The target is a thioredoxin-like fold domain-containing protein from an unclassified Candidatus Omnitrophota bacterium, and the sequence here may be just one domain of it. The binder, an antibody Fv, sits against a largely helical surface that mixes charged and hydrophobic side chains, with loops alongside.

Target sequence: MPIKTVEMICLPCNKCEGVEVKVREMIRNIEMINRIKILFEFKHTKTLQDITRYSLNPSQTPAILINGNVECAGKVDFILFKRRLEAIQKSC

Starting design: VH: EVQLVESGGGLVQPGGSLRLSCAASGFTLSYYDLHWVRQAPGKGLEWVASIETYDDDTYYADSVKGRFTISADTSKNTAYLQMNSLRAEDTAVYYCARLNYALLATALAYWGQGTLVTVSS VL: DIQMTQSPSSLSASVGDRVTITCRASQSIYDDLAWYQQKPGKAPKLLIYSASYLASGVPSRFSGSRSGTDFTLTISSLQPEDFATYYCQQYVTIDTITFGQGTKVEIK

This is the structural model for those sequences.
């Protein structure tokens, strides 16, 4: 299934901006190489509902979802995230 | 425009210490990881150290562990390499470098001009 | 620990020749290999990222390819300005950035 959506869920904190910037850069590259459009949403949430629905706690933000599935939670390993994005895109 | 400028190189005696600086401009250093790569005269490129500025996790090549310390002062947008117990084999041009995440986070797209460290008696 | 074996260590070729440089990884590194050009007294310049994509501003005579753990940089028609040393580099984890030993290309 091709990458259609990437969603980032974050409690308000200053460290999430750095993660967002890097994720947007990586998505732009995938869009350009594959000539596709990916819907990116960055959610600054103050509610536990958005976090607990995915079985996450506050220490596990930022969380990154690809096509609705949690792929990263907490400290993001961007090398592993890159490989996960590539693997999902290739399966289409 | 992303720029990296190294400074602090020079001549130092064996056993001495030196601190290199990598001044960053055109980006927020606290958003990105930073890497030091060195090149001995006439030799190839060797990775030295990395810092994840997000949580200050640090990583070192075996050749420098216990002697070198990478750090960052994000309020000054500057990274540092503290080099202690220097040896002749540490003589090299030292570069700082950064990934470009638009290049899938595995290519060092941005390099400084380098600063020369010479360790000799 | 991933070892990168780059070959040859040096070569001489004439202008217009096709030049091939190889790197072999000791285990799978996916497509996570970059190629750099370095001229004397200058910082390395990124040529190829993700094994096969040209960096911005790089002439189309440069290309990269992968076959399993074997990676190739090709210069299709060598030009005088291509005199340089070339390095491959892998970055599988942040604590294991490894460069090949380098290939010096001399123009006859």

Residues are numbered sequentially along each chain. Binder residues are labelled heavy or light, and all others belong to the target. The heavy chain faces the stretch from K15 to N29, along with K75, F78 and K82, while the light chain reaches I33, I79, K82 and R83.

Every structure and outcome here comes from computer prediction, with nothing measured in an assay. Each step modifies the best design so far, the incumbent, and is compared with it.

## Step 1: heavy 32

Changing Y to T at heavy position 32 is predicted to weaken binding sharply. This CDR-H1 tyrosine hydrogen-bonds to E25. Threonine's hydroxyl may be held too close to the backbone to do the same, though the variant has no reliable pose to inspect.

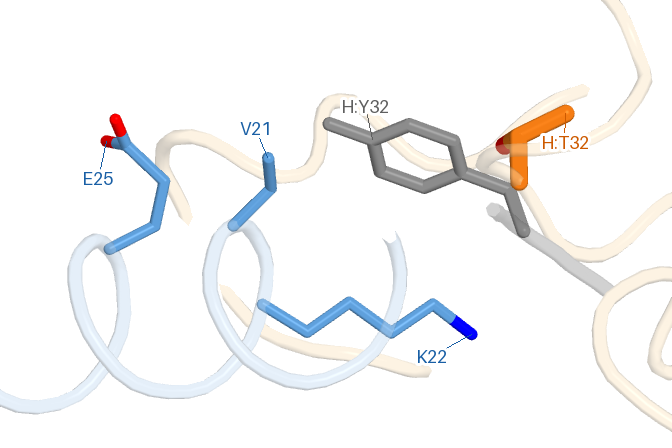
Heavy Y to T at position 32 near V21, K22 and E25, with the old side chain gray, the new one orange and target residues blue. Each close-up shows one of several predicted models, with close polar atoms joined by dashes; a bond that most other predictions lack is treated as absent in the text.

## Step 2: heavy 31

With Y to N at heavy position 31, the design ranks far worse. The tyrosine lies against E17, G18 and V21, hydrogen-bonds to E17 and makes a backbone hydrogen bond with K22. No convincing complex emerges with asparagine, which plausibly covers too little of the helix.

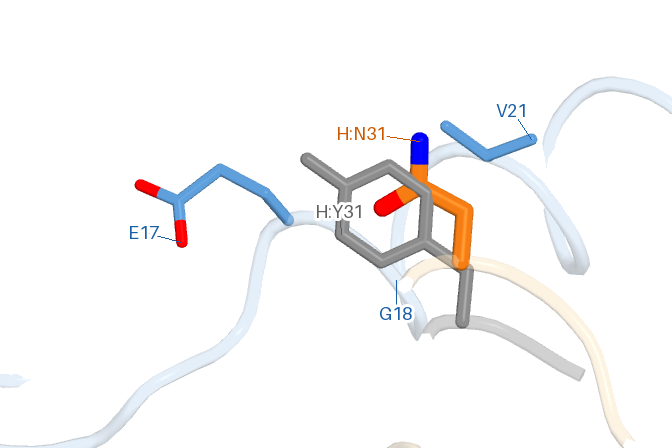
Heavy Y to N at position 31, beside E17, G18 and V21.

## Step 3: heavy 32

Substituting Y to F at heavy position 32 makes the modelled interface deteriorate. Phenylalanine rests on V21, K22 and E25 but cannot form the hydrogen bond to E25. The loss is smaller than with threonine, suggesting that both ring and hydroxyl contribute.

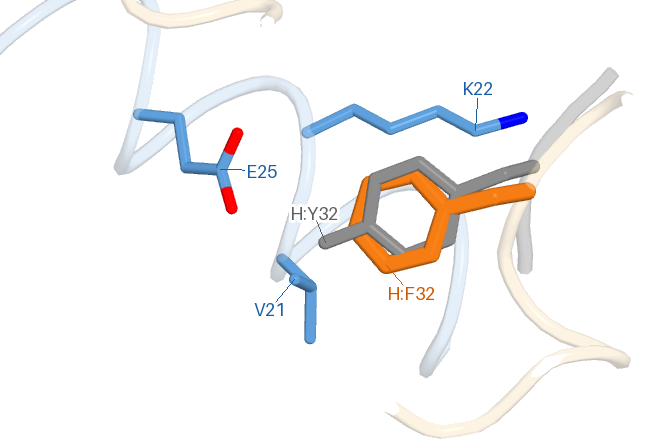
Heavy Y to F at position 32, with V21, K22 and E25.

## Step 4: heavy 54

After Y to T at heavy position 54, the design is less likely to bind, by the model. This CDR-H2 ring leans on K15, and a short threonine may offer the lysine too little surface. The variant's placement is too uncertain to confirm that.

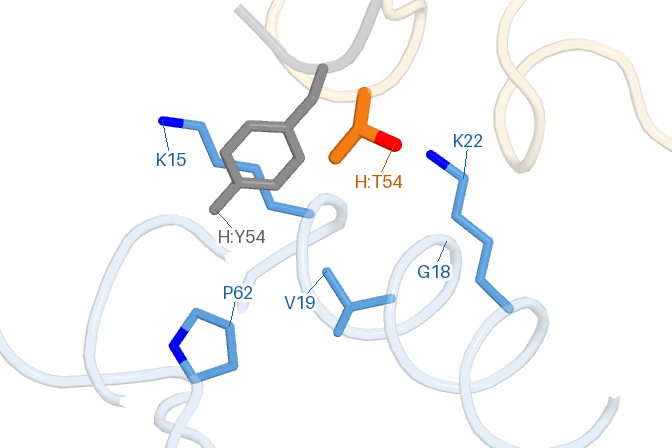
Heavy Y to T at position 54, near K15, G18 and V19.

## Step 5: heavy 54 and 104

Pairing Y to L at heavy position 54 with L to P at heavy position 104 is predicted to diminish binding greatly. The tyrosine on K15 and the CDR-H3 leucine on N29 and K82 go together, and no dependable pose remains. Proline could distort the loop, but the two effects cannot be separated.

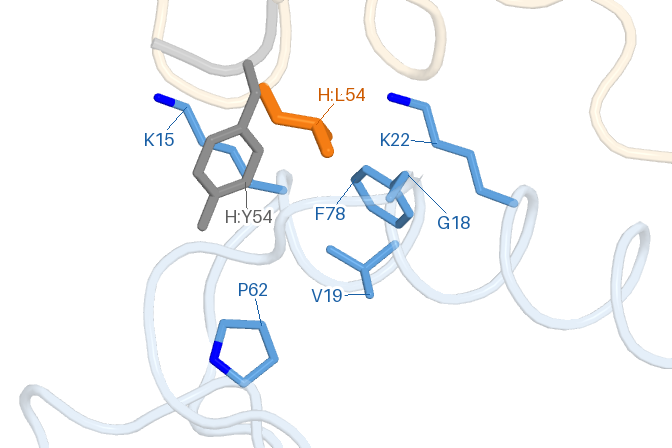
Heavy Y to L at position 54, near K15, V19 and P62.

## Step 6: heavy 100

With N to D at heavy position 100, the modelled interface improves. The CDR-H3 asparagine only grazes E25, and aspartate puts a negative charge near that glutamate. Like charges should repel, so the contacts do not explain the gain. This design becomes the incumbent.

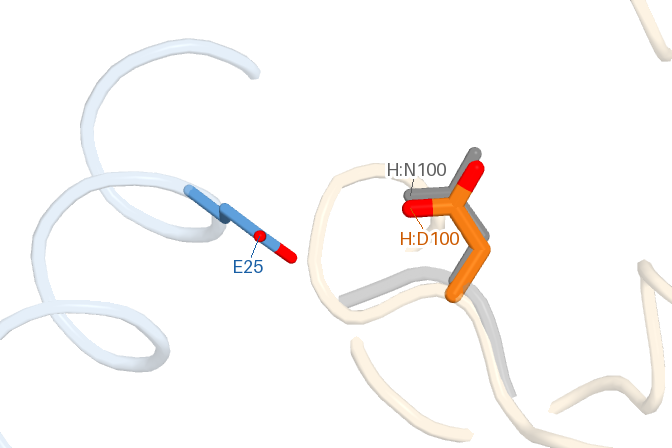
Heavy N to D at position 100, next to E25.

## Step 7: heavy 103 and light 53

Combining L to A at heavy position 103 with Y to R at light position 53 ranks far worse. The leucine only brushes N29, while the CDR-L2 tyrosine sits against I33. The model cannot place this variant with confidence, leaving the cause unclear.

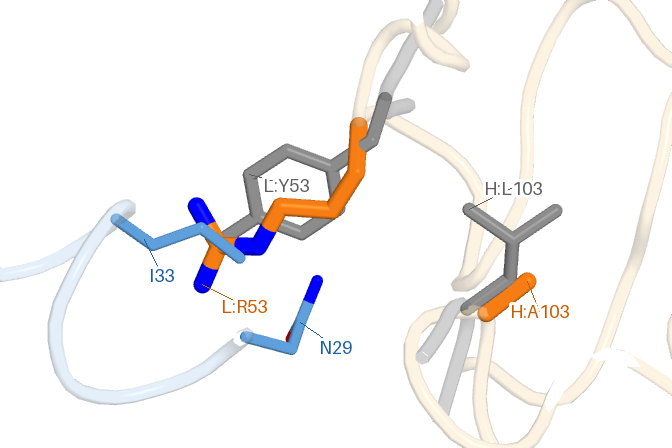
Heavy L to A at position 103 and light Y to R at position 53, with N29 and I33.

## Step 8: light 53 and 91

Y to R at light position 53, joined by Y to L at light position 91, is predicted to strengthen binding. Arginine keeps the contact with I33, as its long hydrocarbon stem allows, and the CDR-L3 leucine keeps the one with I79.

Elsewhere, heavy Y32 gains packing against K22, and heavy L104 against M26 and I30. The Fv may be seated more snugly, though neither substitution can claim that alone. Both are carried forward.

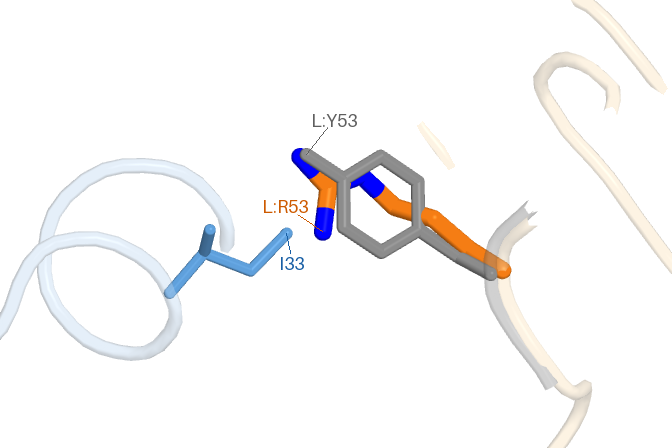
Light Y to R at position 53, against I33.

## Step 9: heavy 104

Changing L to Y at heavy position 104 makes the modelled interface deteriorate badly. Leucine touches M26, N29, I30 and K82. Tyrosine adds a hydrogen bond to N29 but loses M26, and a hydrogen bond that the incumbent makes from framework residue light Y49 to N29 disappears. The ring may be too bulky for this spot between helices.

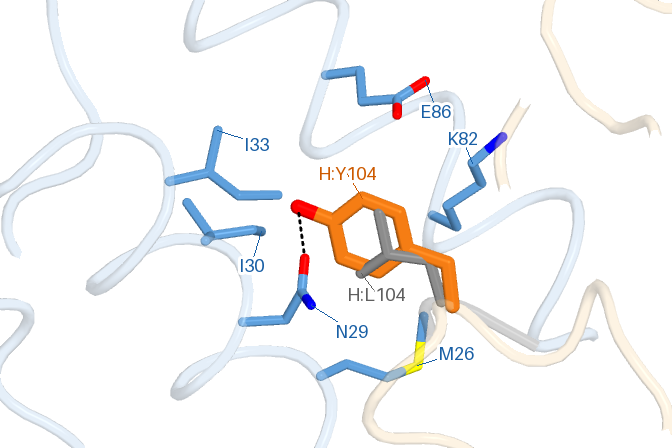
Heavy L to Y at position 104, among M26, N29, I30 and K82.

## Step 10: heavy 106

With T to E at heavy position 106, the design is much less likely to bind, by the model. Packing against K82 gives way to a salt bridge, and heavy Y101 gains a backbone hydrogen bond to E25. However, heavy L104 loses I30 and light Y49 loses its bond to N29, so the charge pair seems to come at the expense of the surrounding fit.

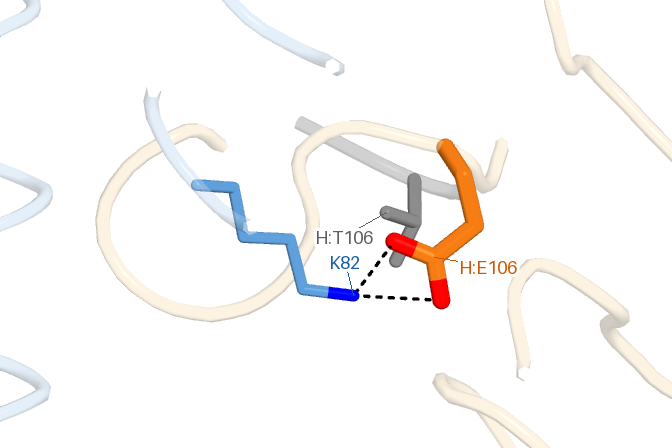
Heavy T to E at position 106, beside K82.

## Step 11: heavy 55

Substituting D to L at heavy position 55 is predicted to weaken binding. Aspartate forms a salt bridge with K75, as heavy E52 and heavy D57 do. Leucine still touches the lysine but cannot pair with its charge, which probably explains part of the drop. Heavy Y54 also comes away from K15.

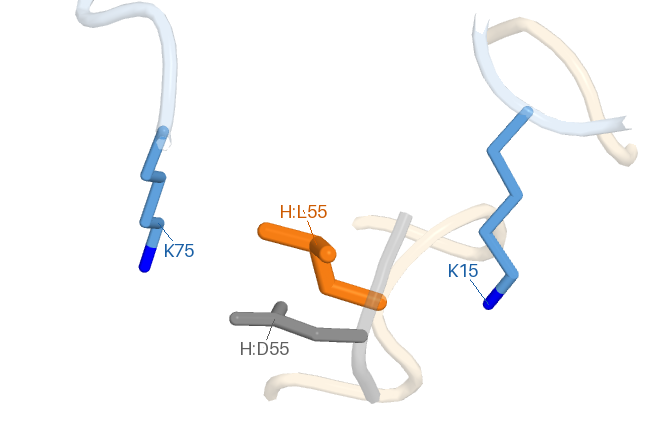
Heavy D to L at position 55, with K15 and K75.

## Step 12: heavy 105 and light 50

Together, A to M at heavy position 105 and S to D at light position 50 rank far worse. Both original residues have only marginal contacts. Methionine now reaches F78 and I79, while aspartate pairs with K82 but approaches the acidic E86.

Heavy D33 gains a salt bridge to K22, yet heavy Y31 and heavy Y32 lose their contacts with that lysine, and light Y49 its bond to N29. Crowding or repulsion could be responsible.

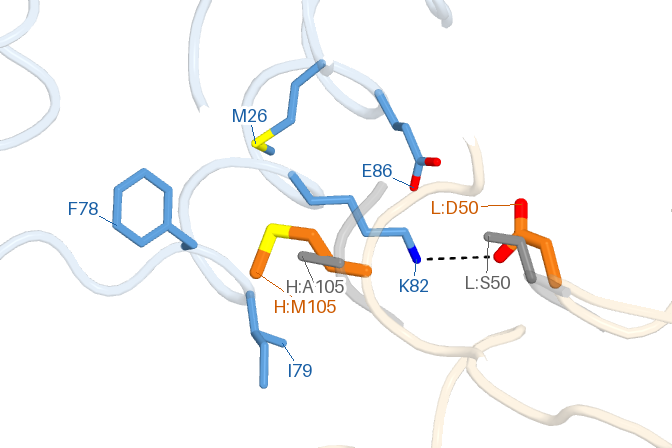
Heavy A to M at position 105 and light S to D at position 50, near F78, I79, K82 and E86.

## Step 13: heavy 32

Y to D at heavy position 32 is predicted to diminish binding severely. Aspartate hardly reaches K22 and gives up the hydrogen bond to E25. Heavy D33 picks up a salt bridge to K22, but heavy Y31, heavy D55 and heavy Y101 each lose a contact. As with threonine and phenylalanine, the likely shortcoming is the lack of a hydroxyl on a long ring.

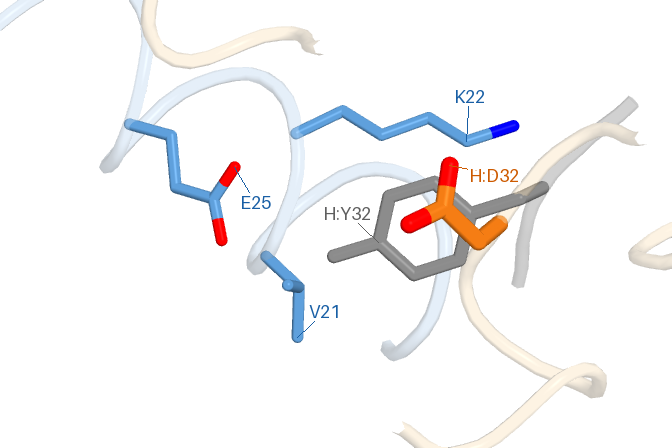
Heavy Y to D at position 32, near V21, K22 and E25.

## Step 14: heavy 31

With Y to P at heavy position 31, the design ranks worse. Proline retains G18 and the backbone hydrogen bond to K22 but leaves E17 and V21. Farther off, light D32 gains packing on K82 and light V92 loses its backbone bond to R83. Alongside the asparagine result, this suggests that the ring's broad coverage matters.

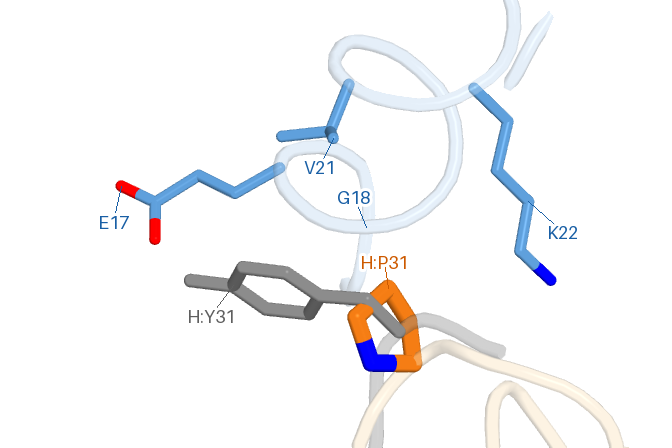
Heavy Y to P at position 31, with E17, G18, V21 and K22.

## Step 15: heavy 103 and light 93

L to A at heavy position 103, together with T to R at light position 93, is predicted to boost binding. Before and after, the heavy residue just skims N29 and the light one I79, so the contacts offer no explanation. Both substitutions enter the incumbent.

The design now contains both changes from step 7, a sign that their effect depends on the rest of the sequence.

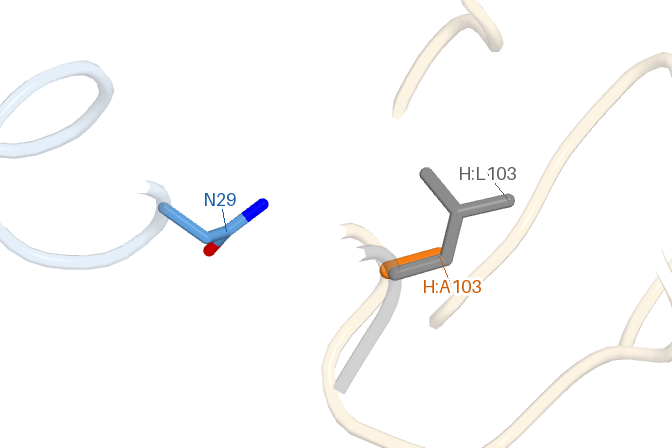
Heavy L to A at position 103, beside N29.

## Step 16: heavy 101 and 104

Y to F at heavy position 101 and L to M at heavy position 104 leave the modelled interface essentially unchanged. Phenylalanine keeps K22, E25, M26 and F78, and methionine keeps M26, N29, I30 and K82. The hydroxyl at heavy 101 looks dispensable, and flexible methionine appears to fit where tyrosine struggles. The incumbent stays.

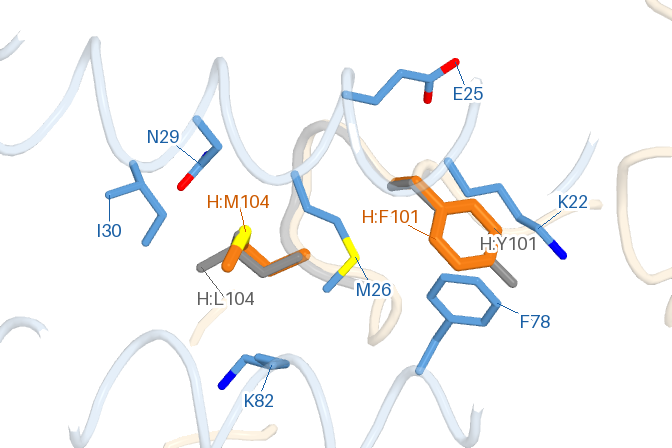
Heavy Y to F at position 101 and L to M at position 104, among K22, E25, M26, N29, I30, F78 and K82.

## Step 17: heavy 55 and 59

With D to K at heavy position 55 and Y to L at heavy position 59, the design is far less likely to bind, by the model. Lysine touches K75 without a salt bridge, and leucine loses the tyrosine's faint contact with it. Heavy E52 switches from K75 to K22, and heavy Y54 loses its packing on K75 and its backbone bond to K15. Charge reversal is a plausible cause, consistent with step 11, but it is not tested alone.

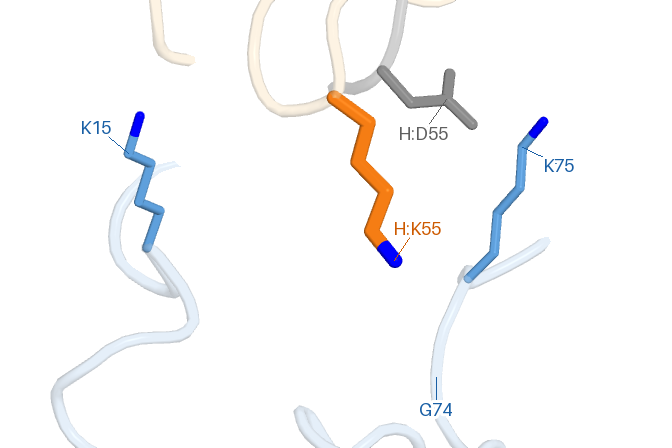
Heavy D to K at position 55, near K15, G74 and K75.

## What the target wants

The best design comes from step 15. It carries heavy D100 and A103, with light R53, L91 and R93. It ranks far better than the start, although its predicted interface is only moderately confident.

Final design: VH: EVQLVESGGGLVQPGGSLRLSCAASGFTLSYYDLHWVRQAPGKGLEWVASIETYDDDTYYADSVKGRFTISADTSKNTAYLQMNSLRAEDTAVYYCARLDYAALATALAYWGQGTLVTVSS VL: DIQMTQSPSSLSASVGDRVTITCRASQSIYDDLAWYQQKPGKAPKLLIYSASRLASGVPSRFSGSRSGTDFTLTISSLQPEDFATYYCQQLVRIDTITFGQGTKVEIK

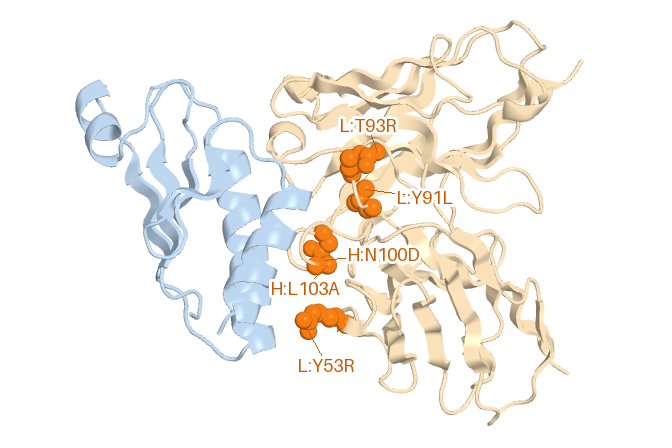
The final complex, with the target pale blue, the binder pale orange and the side chains that differ from the start as orange spheres.

The predictions favor tyrosines at heavy 31, 32 and 54, covering the region from K15 to E25, with the hydroxyl at heavy 32 bonded to E25. They favor an acidic side chain at heavy 55, joining heavy E52 and heavy D57 around K75. In CDR-H3, an aromatic ring at heavy 101 and leucine or methionine at heavy 104 suit the surface around M26, with threonine at heavy 106 against K82 and, for unclear reasons, aspartate at heavy 100.

On the light chain, the preferred design places R53 on I33 and L91 on I79, with light D32 pairing with K82 and R83 and light Y49 bonded to N29.

The model disfavors shrinking the three tyrosines, removing the charge at heavy 55 and putting tyrosine at heavy 104. Both designs that add a salt bridge to K82 also rank far worse, suggesting that a new contact is worth little here if it unsettles the existing ones.